Researcher: The target is a DUF2513 domain-containing protein from Pseudomonas: MKRNIEFAVRLLGFIERNDHEGIGLYREELRQLFENDPISEEVPEDQTWVVVDYHLRLLETAGFVAREADIDGKIGEDNFELTWAGHEYFENNAPSGPVGDLKVRFL

The starting nanobody, numbered sequentially like the target, is: QVQLVESGGGLVQPRGSLRLSCAASGFTSSILRMSWYRQAPGKEREMVSTIALAIDKTNYSDSVKGRFTISRDNAKNTVYLHMNSLKPEDTAVYYCNAIANNVYPWGQGTQVTVSS

Co-folded model of the target and the binder:
């Protein structure tokens, strides 16, 4: 399976946008977000969770997310938080970067 | 859009029970989590309980563990807060909140008063 940078960046964005309390998101929540996002149209429907799981592992090994295993080992209940490096990578690679703030900065 | 409406608040005696309801409407398929918060006069709003809908995982603040239970119905558009063994310290406005794909809707709140 090939690494897809767009999928990786989209998963980081899901955590950043939806981690209201700063405690991360569950794998099953990230699978649901990806499955319901238009980006999932680039993936066969029966491969969506495999693609998400693969990219979450890559993001963990890159140090962009911190994974916490579920104490009972339940699949989909492990948790992912953005690391400092994950925030930086997302901010540098997200389509809606600081260009949108130029109007505000000139006030 | 997601709208939340709380109900079930009222006046209750100490050690009494109440059930709060939070009904969600609109694009409810976008909801990841639903939570109860409360705010007593002169205090910060605090988390009471939360449920992650995809996995039915619940969490509680230490102040309510063993007394309060969060649940949902089969339609998954309504959550409940079952409050037992109520104390005067539980007096607050209770708010429902959701995390719905980068949107954090709040209800208008429902008053719970535990009077001695």
């Amino acid at each position: 399976m090939k690494r897809n940078i767009e999928f990786a960046v989209r998963l980081l964005g899901f955590i950043e946008r939806n981690d209201h309390e700063g405690i991360g998101l569950y794998r099953e929540e990230l699978r649901q977000l990806f499955e319901n996002d238009p980006i999932s149209e680039e993936v066969p429907e029966d491969q969506t969770w495999v693609v998400v799981d693969y990219h979450l592992r890559l993001l963990e090994t890159a140090g962009f997310v911190a994974r916490e295993a579920d104490i009972d080992g339940k699949i989909g209940e492990d948790n992912f938080e953005l690391t400092w490096a994950g925030h930086e990578y997302f901010e540098n690679n997200a389509p809606s970067g600081p260009v949108g703030d130029l109007k505000v900065r000139f006030l | 859009q997601v709208q939340l409406v709380e109900s079930g608040g009222g006046l209750v005696q100490p050690r009494g029970s109440l059930r709060l309801s939070c009904a969600a409407s609109g694009f409810t398929s976008s909801i990841l989590r639903m939570s109860w918060y409360r705010q007593a006069p002169g205090k910060e709003r605090e988390m009471v309980s939360t449920i992650a809908l995809a996995i039915d995982k619940t969490n509680y603040s230490d102040s309510v563990k063993g007394r309060f239970t969060i649940s949902r119905d089969n339609a998954k558009n309504t959550v409940y807060l079952h409050m037992n063994s109520l104390k005067p310290e539980d007096t607050a406005v209770y708010y429902c909140n959701a995390i719905a794909n980068n949107v954090y809707p709040w209800g208008q709140g429902t008053q719970v008063t535990v009077s001695s």

Modeller: Every structure and outcome here is a computed prediction, with no binding measurements behind it.

Researcher: The first round is I55W, in the binder's CDR2. What happens?

Modeller: Predicted affinity is much lower. I55 lies against the target's Y26, E28 and E77, while tryptophan keeps the glutamates but loses Y26. Elsewhere, binder L32 trades target N18 for Q32, and binder N101 loses its backbone hydrogen bond to N18. The bulky ring probably disturbs how the loops settle.

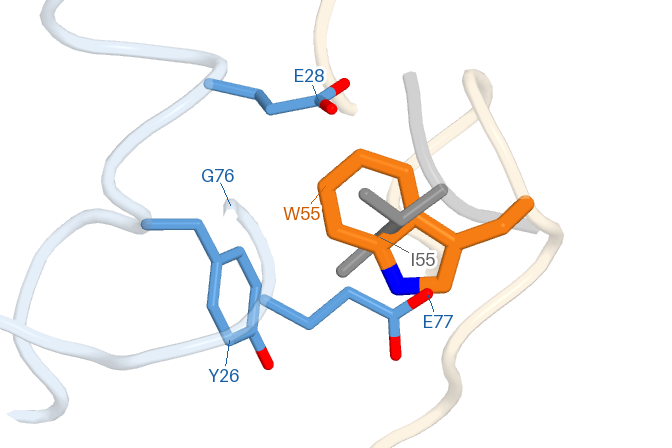
I55W near target Y26, E28 and E77, with the old side chain gray, the new one orange and target residues blue. Each close-up shows one of several predicted models, with close polar atoms joined by dashes; the discussion ignores those that don't recur across predictions.

Researcher: What about R33Y in CDR1 together with N102Q in CDR3?

Modeller: The pair gives far lower predicted affinity. Binder R33 normally forms a salt bridge with target E29, hydrogen-bonds to the G24 backbone and rests against Y26. Binder N102 touches target R17 and bonds through its backbone to N18. The variant cannot be placed reliably, so its contacts are unknown, and neither substitution can be singled out.

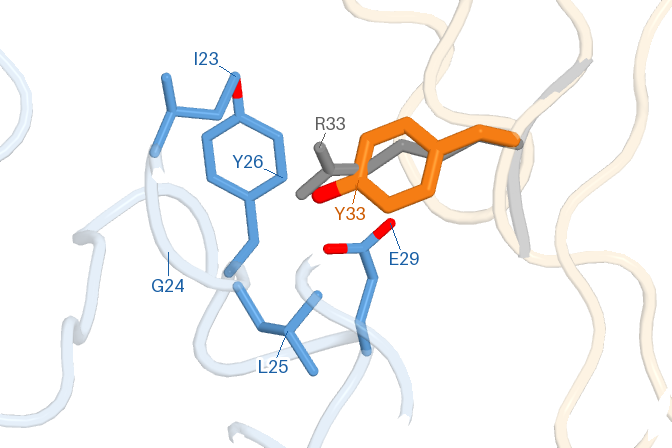
R33Y, with the variant overlaid on the earlier design's pose, near target G24, Y26 and E29.

Researcher: And R33G alone?

Modeller: Again, predicted affinity is much lower. Glycine has no side chain to reach the target's G24, Y26 or E29, and the binding position is again uncertain. This suggests that arginine's long, positively charged side chain anchors the nanobody on this acidic surface.

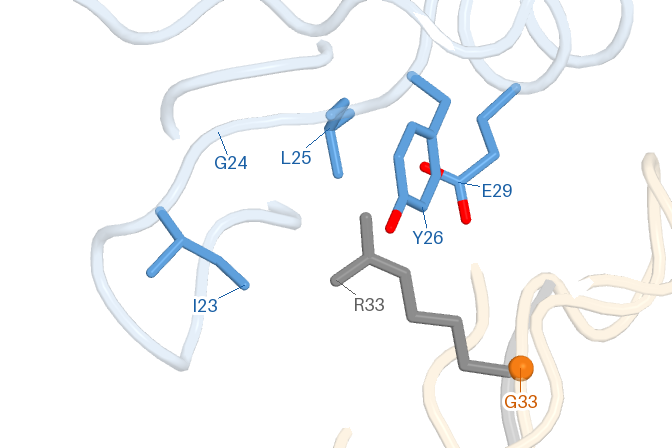
R33G beside target G24, Y26 and E29.

Researcher: How do L32Y in CDR1 and A100Y in CDR3 fare together?

Modeller: They lower predicted affinity. Binder L32 sits against target N18 and L33. Tyrosine keeps L33, leaves N18, meets Q32 and hydrogen-bonds to N36. Binder A100 only grazes N18, and Y100 finds no lasting partner. New polar contacts form with target E21 and Y26, but binder N101 and N102 lose their backbone bonds to N18, which may outweigh the gains.

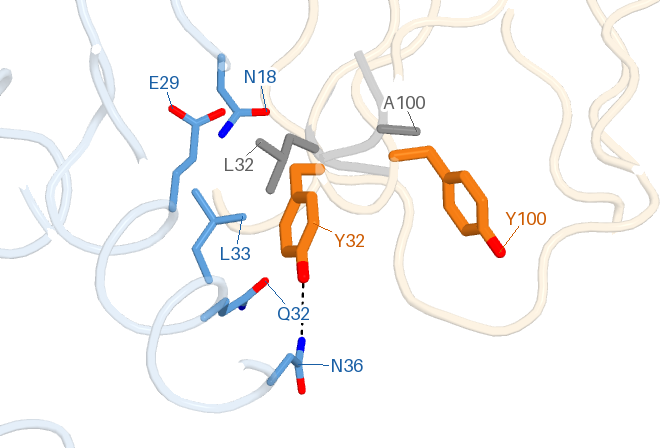
L32Y and A100Y with target N18, Q32, L33 and N36.

Researcher: What does S30I do in CDR1?

Modeller: Predicted affinity is higher, making this the current lead. The serine has no stable contact, whereas isoleucine reaches Q32, L33 and N36 on a target helix. A larger nonpolar side chain probably helps by covering that leucine and the carbon portions of its polar neighbours. Binder N101 also gains a hydrogen bond to target N18.

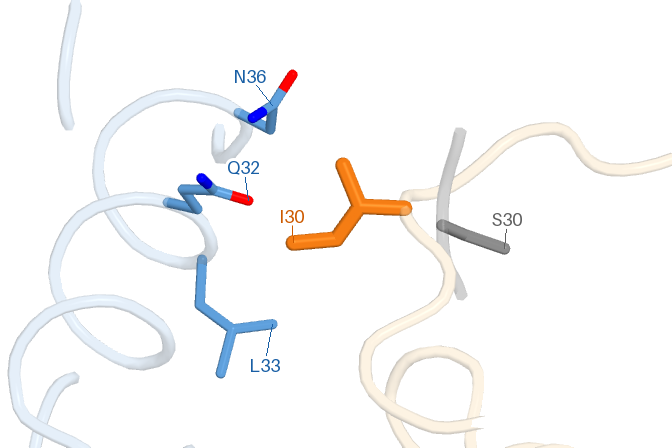
S30I next to target Q32, L33 and N36.

Researcher: With I30 in place, what comes of A54N and K57H in CDR2?

Modeller: Predicted affinity ends up far lower than the current lead's. Binder A54 nestles against target E28 and E29, but asparagine meets Q32 instead. At binder position 57, histidine stays against target Y26 and hydrogen-bonds to Y26 and E77, yet gives up lysine's salt bridge to D70. Binder N101 also loses its backbone bond to target N18. Hydrogen bonds may be a poor exchange for a charge pair, though either substitution could be responsible.

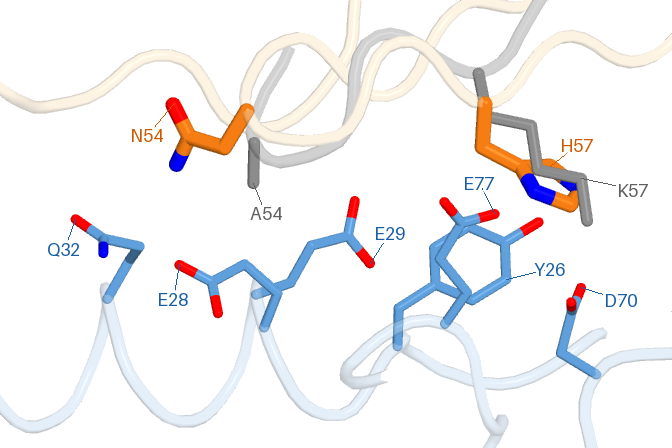
K57H and A54N among target Y26, E28, E29, Q32, D70 and E77.

Researcher: And A54G by itself?

Modeller: The result is lower predicted affinity. Alanine's methyl group fits against the target's E28 and E29, while glycine merely brushes E28 and Q32. That small contact seems useful, and glycine may also loosen the loop.

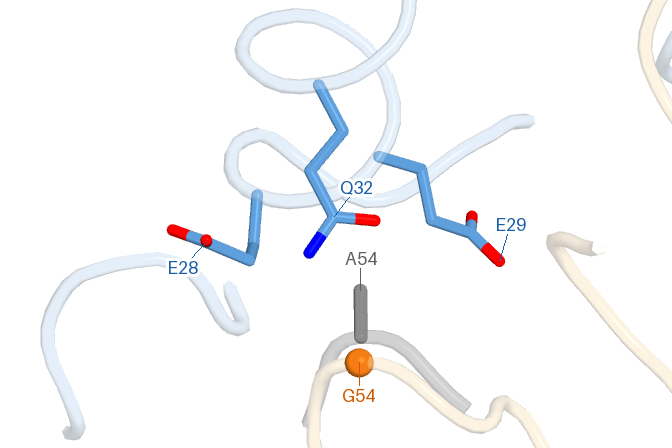
A54G near target E28, E29 and Q32.

Researcher: What about Y104R in CDR3?

Modeller: Predicted affinity is essentially unchanged, and the current lead keeps its tyrosine. Y104 leans on target H20 and hydrogen-bonds to the R17 backbone. Arginine retains only the H20 contact, so that bond appears dispensable.

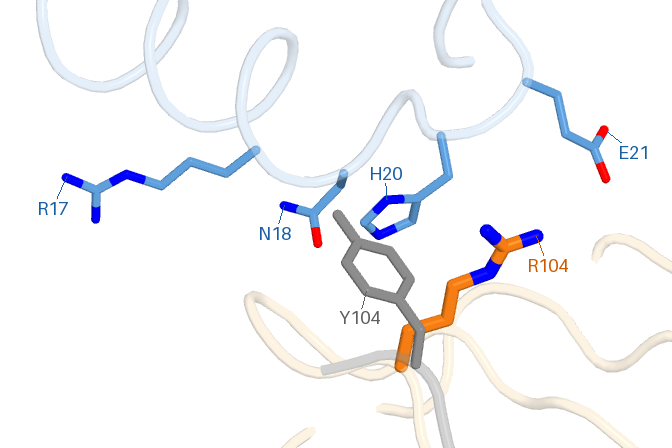
Y104R with target R17 and H20.

Researcher: How does R33L fare?

Modeller: It leaves predicted affinity much lower. Leucine can replace neither the hydrogen bond to target G24 nor the salt bridge to E29, and makes no persistent contact. Binder Y37 also loses its hydrogen bond to target E21, and binder K57 its salt bridge to D70. Nonpolar bulk seems no substitute for arginine's charge and reach.

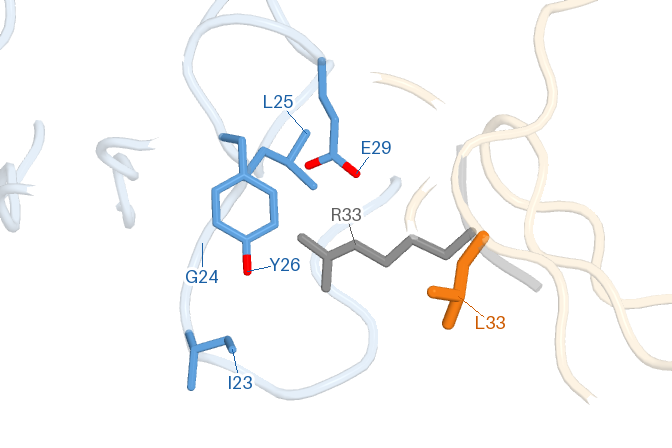
R33L facing target G24, Y26 and E29.

Researcher: What happens with A52Q in CDR2?

Modeller: Predicted affinity is sharply lower. Glutamine touches target Y26 just as alanine does, but the nanobody shifts. Binder R33 gains a salt bridge to target E21, while binder K57 loses both Y26 and D70. There may be too little room for a long polar side chain.

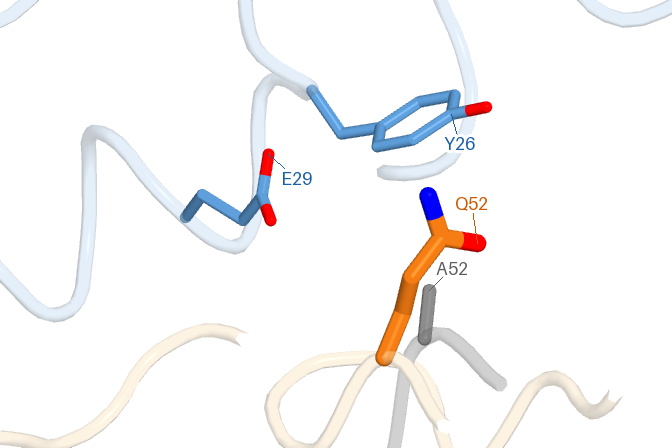
A52Q beside target Y26 and E29.

Researcher: And A52V combined with I99W in CDR3?

Modeller: Together they give higher predicted affinity and become the current lead. Valine keeps target Y26 and adds E29. Binder I99 touches only target N18 and H20, whereas tryptophan also spreads over D19, E21, I23 and L25. The binder repositions, with its V103 backbone hydrogen-bonding to target H20 and its Y104 switching from the R17 backbone to E21. Binder K57 loses its bridge to target D70. Broad coverage of the target loop is a plausible explanation, but valine may contribute too.

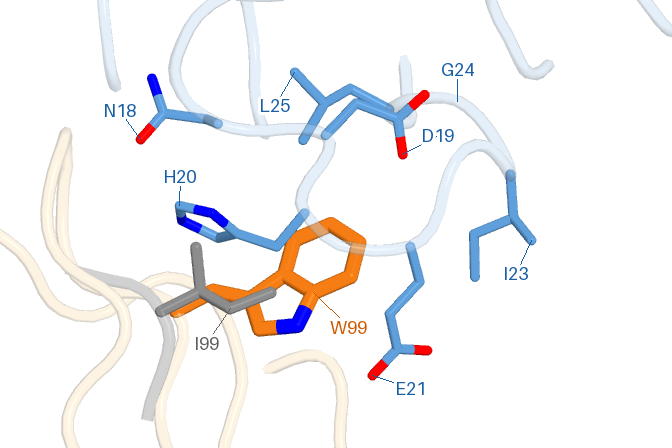
I99W with target N18, D19, H20, E21, I23 and L25.

Researcher: Starting from that design, what does V52R do?

Modeller: Predicted affinity is far lower. Valine simply rests against target Y26 and E29. The new arginine keeps Y26, hydrogen-bonds to the G24 backbone and forms a salt bridge with E29, but these are binder R33's partners. The pose moves, and R33 loses them all and pairs with target E21. The arginines apparently compete for one site, and, as with glutamine, a long side chain seems to fit poorly here.

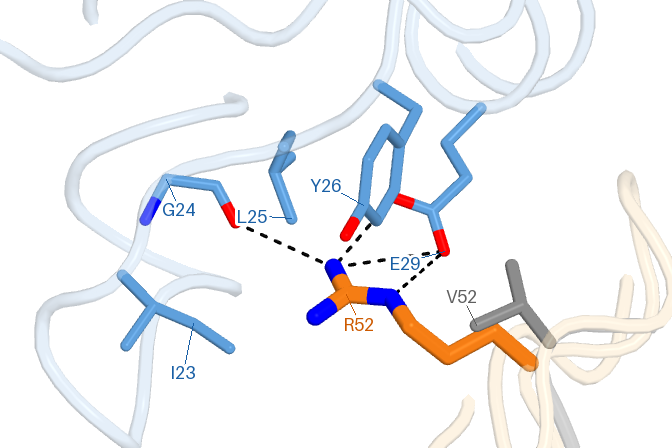
V52R near target G24, Y26 and E29.

Researcher: What about I55L with W99S?

Modeller: This round has lower predicted affinity. Leucine preserves isoleucine's contacts with target Y26, E28 and E77. Serine, though, only skims target N18 and H20, leaving the rest of tryptophan's patch uncovered. Binder V103 and Y104 lose their bonds to target H20 and E21, and binder R33 comes off Y26. The contacts point toward W99S, without clearing I55L.

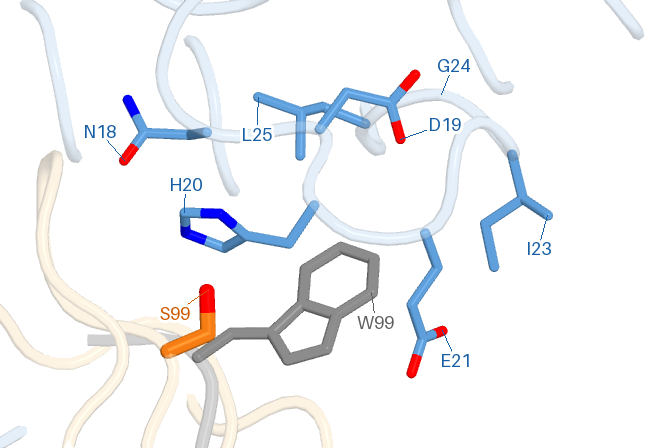
W99S beside the target stretch from N18 to L25.

Researcher: What is the effect of N101A in CDR3?

Modeller: Predicted affinity is higher, and this becomes the current lead. Asparagine touches target L33 and bonds to N18 through both side chain and backbone. Alanine keeps just the backbone bond. Binder L32 now reaches target L25, while binder W99 leaves N18. The contacts do not clearly explain the gain, though a smaller residue may let its neighbours settle better.

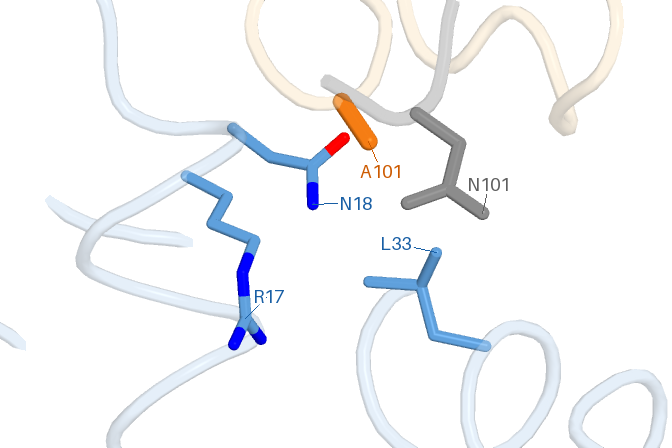
N101A with target R17, N18 and L33.

Researcher: With A101 carried forward, how do L32V and W99S fare?

Modeller: Predicted affinity comes out much lower. Binder L32 spans target N18, L25, E29 and L33, and the shorter valine reaches only L33. Serine hydrogen-bonds to target N18 and H20 but lacks tryptophan's broad face. As the nanobody shifts, its R33 leaves target Y26 and gains E21, its K57 loses a salt bridge with E77, and its A100 loses a backbone bond to H20. Shrinking both side chains probably removes too much packing.

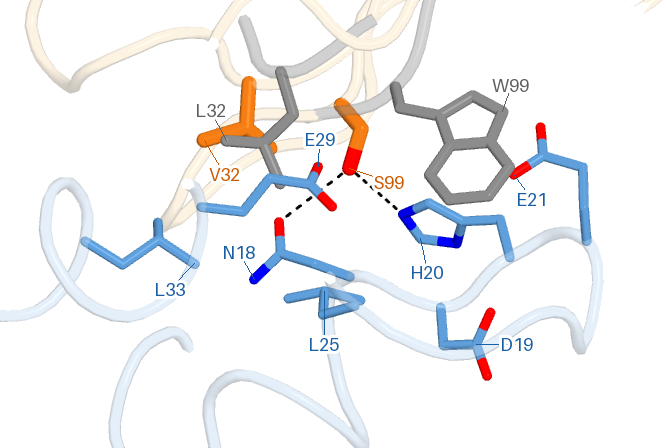
W99S and L32V among target N18, H20, L25, E29 and L33.

Researcher: And W99Q alone?

Modeller: Here too, predicted affinity is far lower. Glutamine touches target H20 and hydrogen-bonds to the N18 backbone, but gives up D19, E21, I23 and L25. The binder's L32, R33 and Y37 also lose target L25, Y26 and E21, respectively. With only this position changed, it appears that a new hydrogen bond cannot replace the large ring.

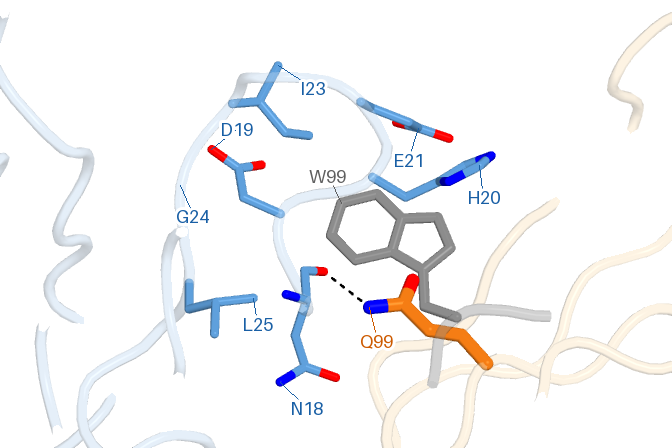
W99Q near target N18, H20, E21, I23 and L25.

Researcher: Which design is best overall?

Modeller: The one carrying S30I, A52V, I99W and N101A. Its predicted affinity is much higher than the starting nanobody's, and its interface is modelled with confidence. Its sequence is: QVQLVESGGGLVQPRGSLRLSCAASGFTSIILRMSWYRQAPGKEREMVSTIVLAIDKTNYSDSVKGRFTISRDNAKNTVYLHMNSLKPEDTAVYYCNAWAANVYPWGQGTQVTVSS

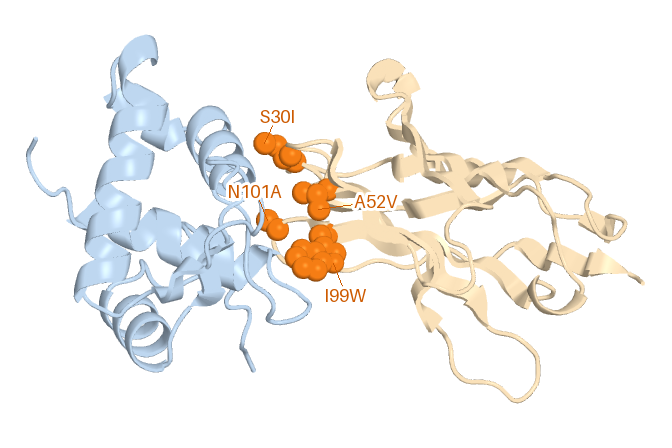
The whole final complex, with the target pale blue, the binder pale orange and side chains that differ from the start as orange spheres.

Researcher: So what does this target want from a binder?

Modeller: The predictions favor arginine at binder position 33, engaging target E29, Y26 and the G24 backbone, and tryptophan at 99, covering the target loop around H20, I23 and L25. Nonpolar side chains of moderate size surround them: isoleucine at 30 against the target helix at Q32 and N36, and leucine at 32 against target L25 and L33.

In CDR2, they favor alanine or valine at 52, alanine at 54 and isoleucine at 55, fitting around target Y26, E28 and E29. Lysine at 57 supplies a positive charge for target D70 or E77, although it is never changed alone. CDR3 holds target R17, N18 and H20 largely through backbone hydrogen bonds, with alanine preferred to asparagine at 101. Binder Y37 and Y104 hydrogen-bond to target E21, though 104 tolerates arginine in an earlier lead.

The predictions argue against replacing binder R33, putting long side chains at 52, glycine at 54 or tryptophan at 55, and trading W99 for a smaller polar residue. New hydrogen bonds and salt bridges tend not to raise predicted affinity when they displace existing packing or anchors.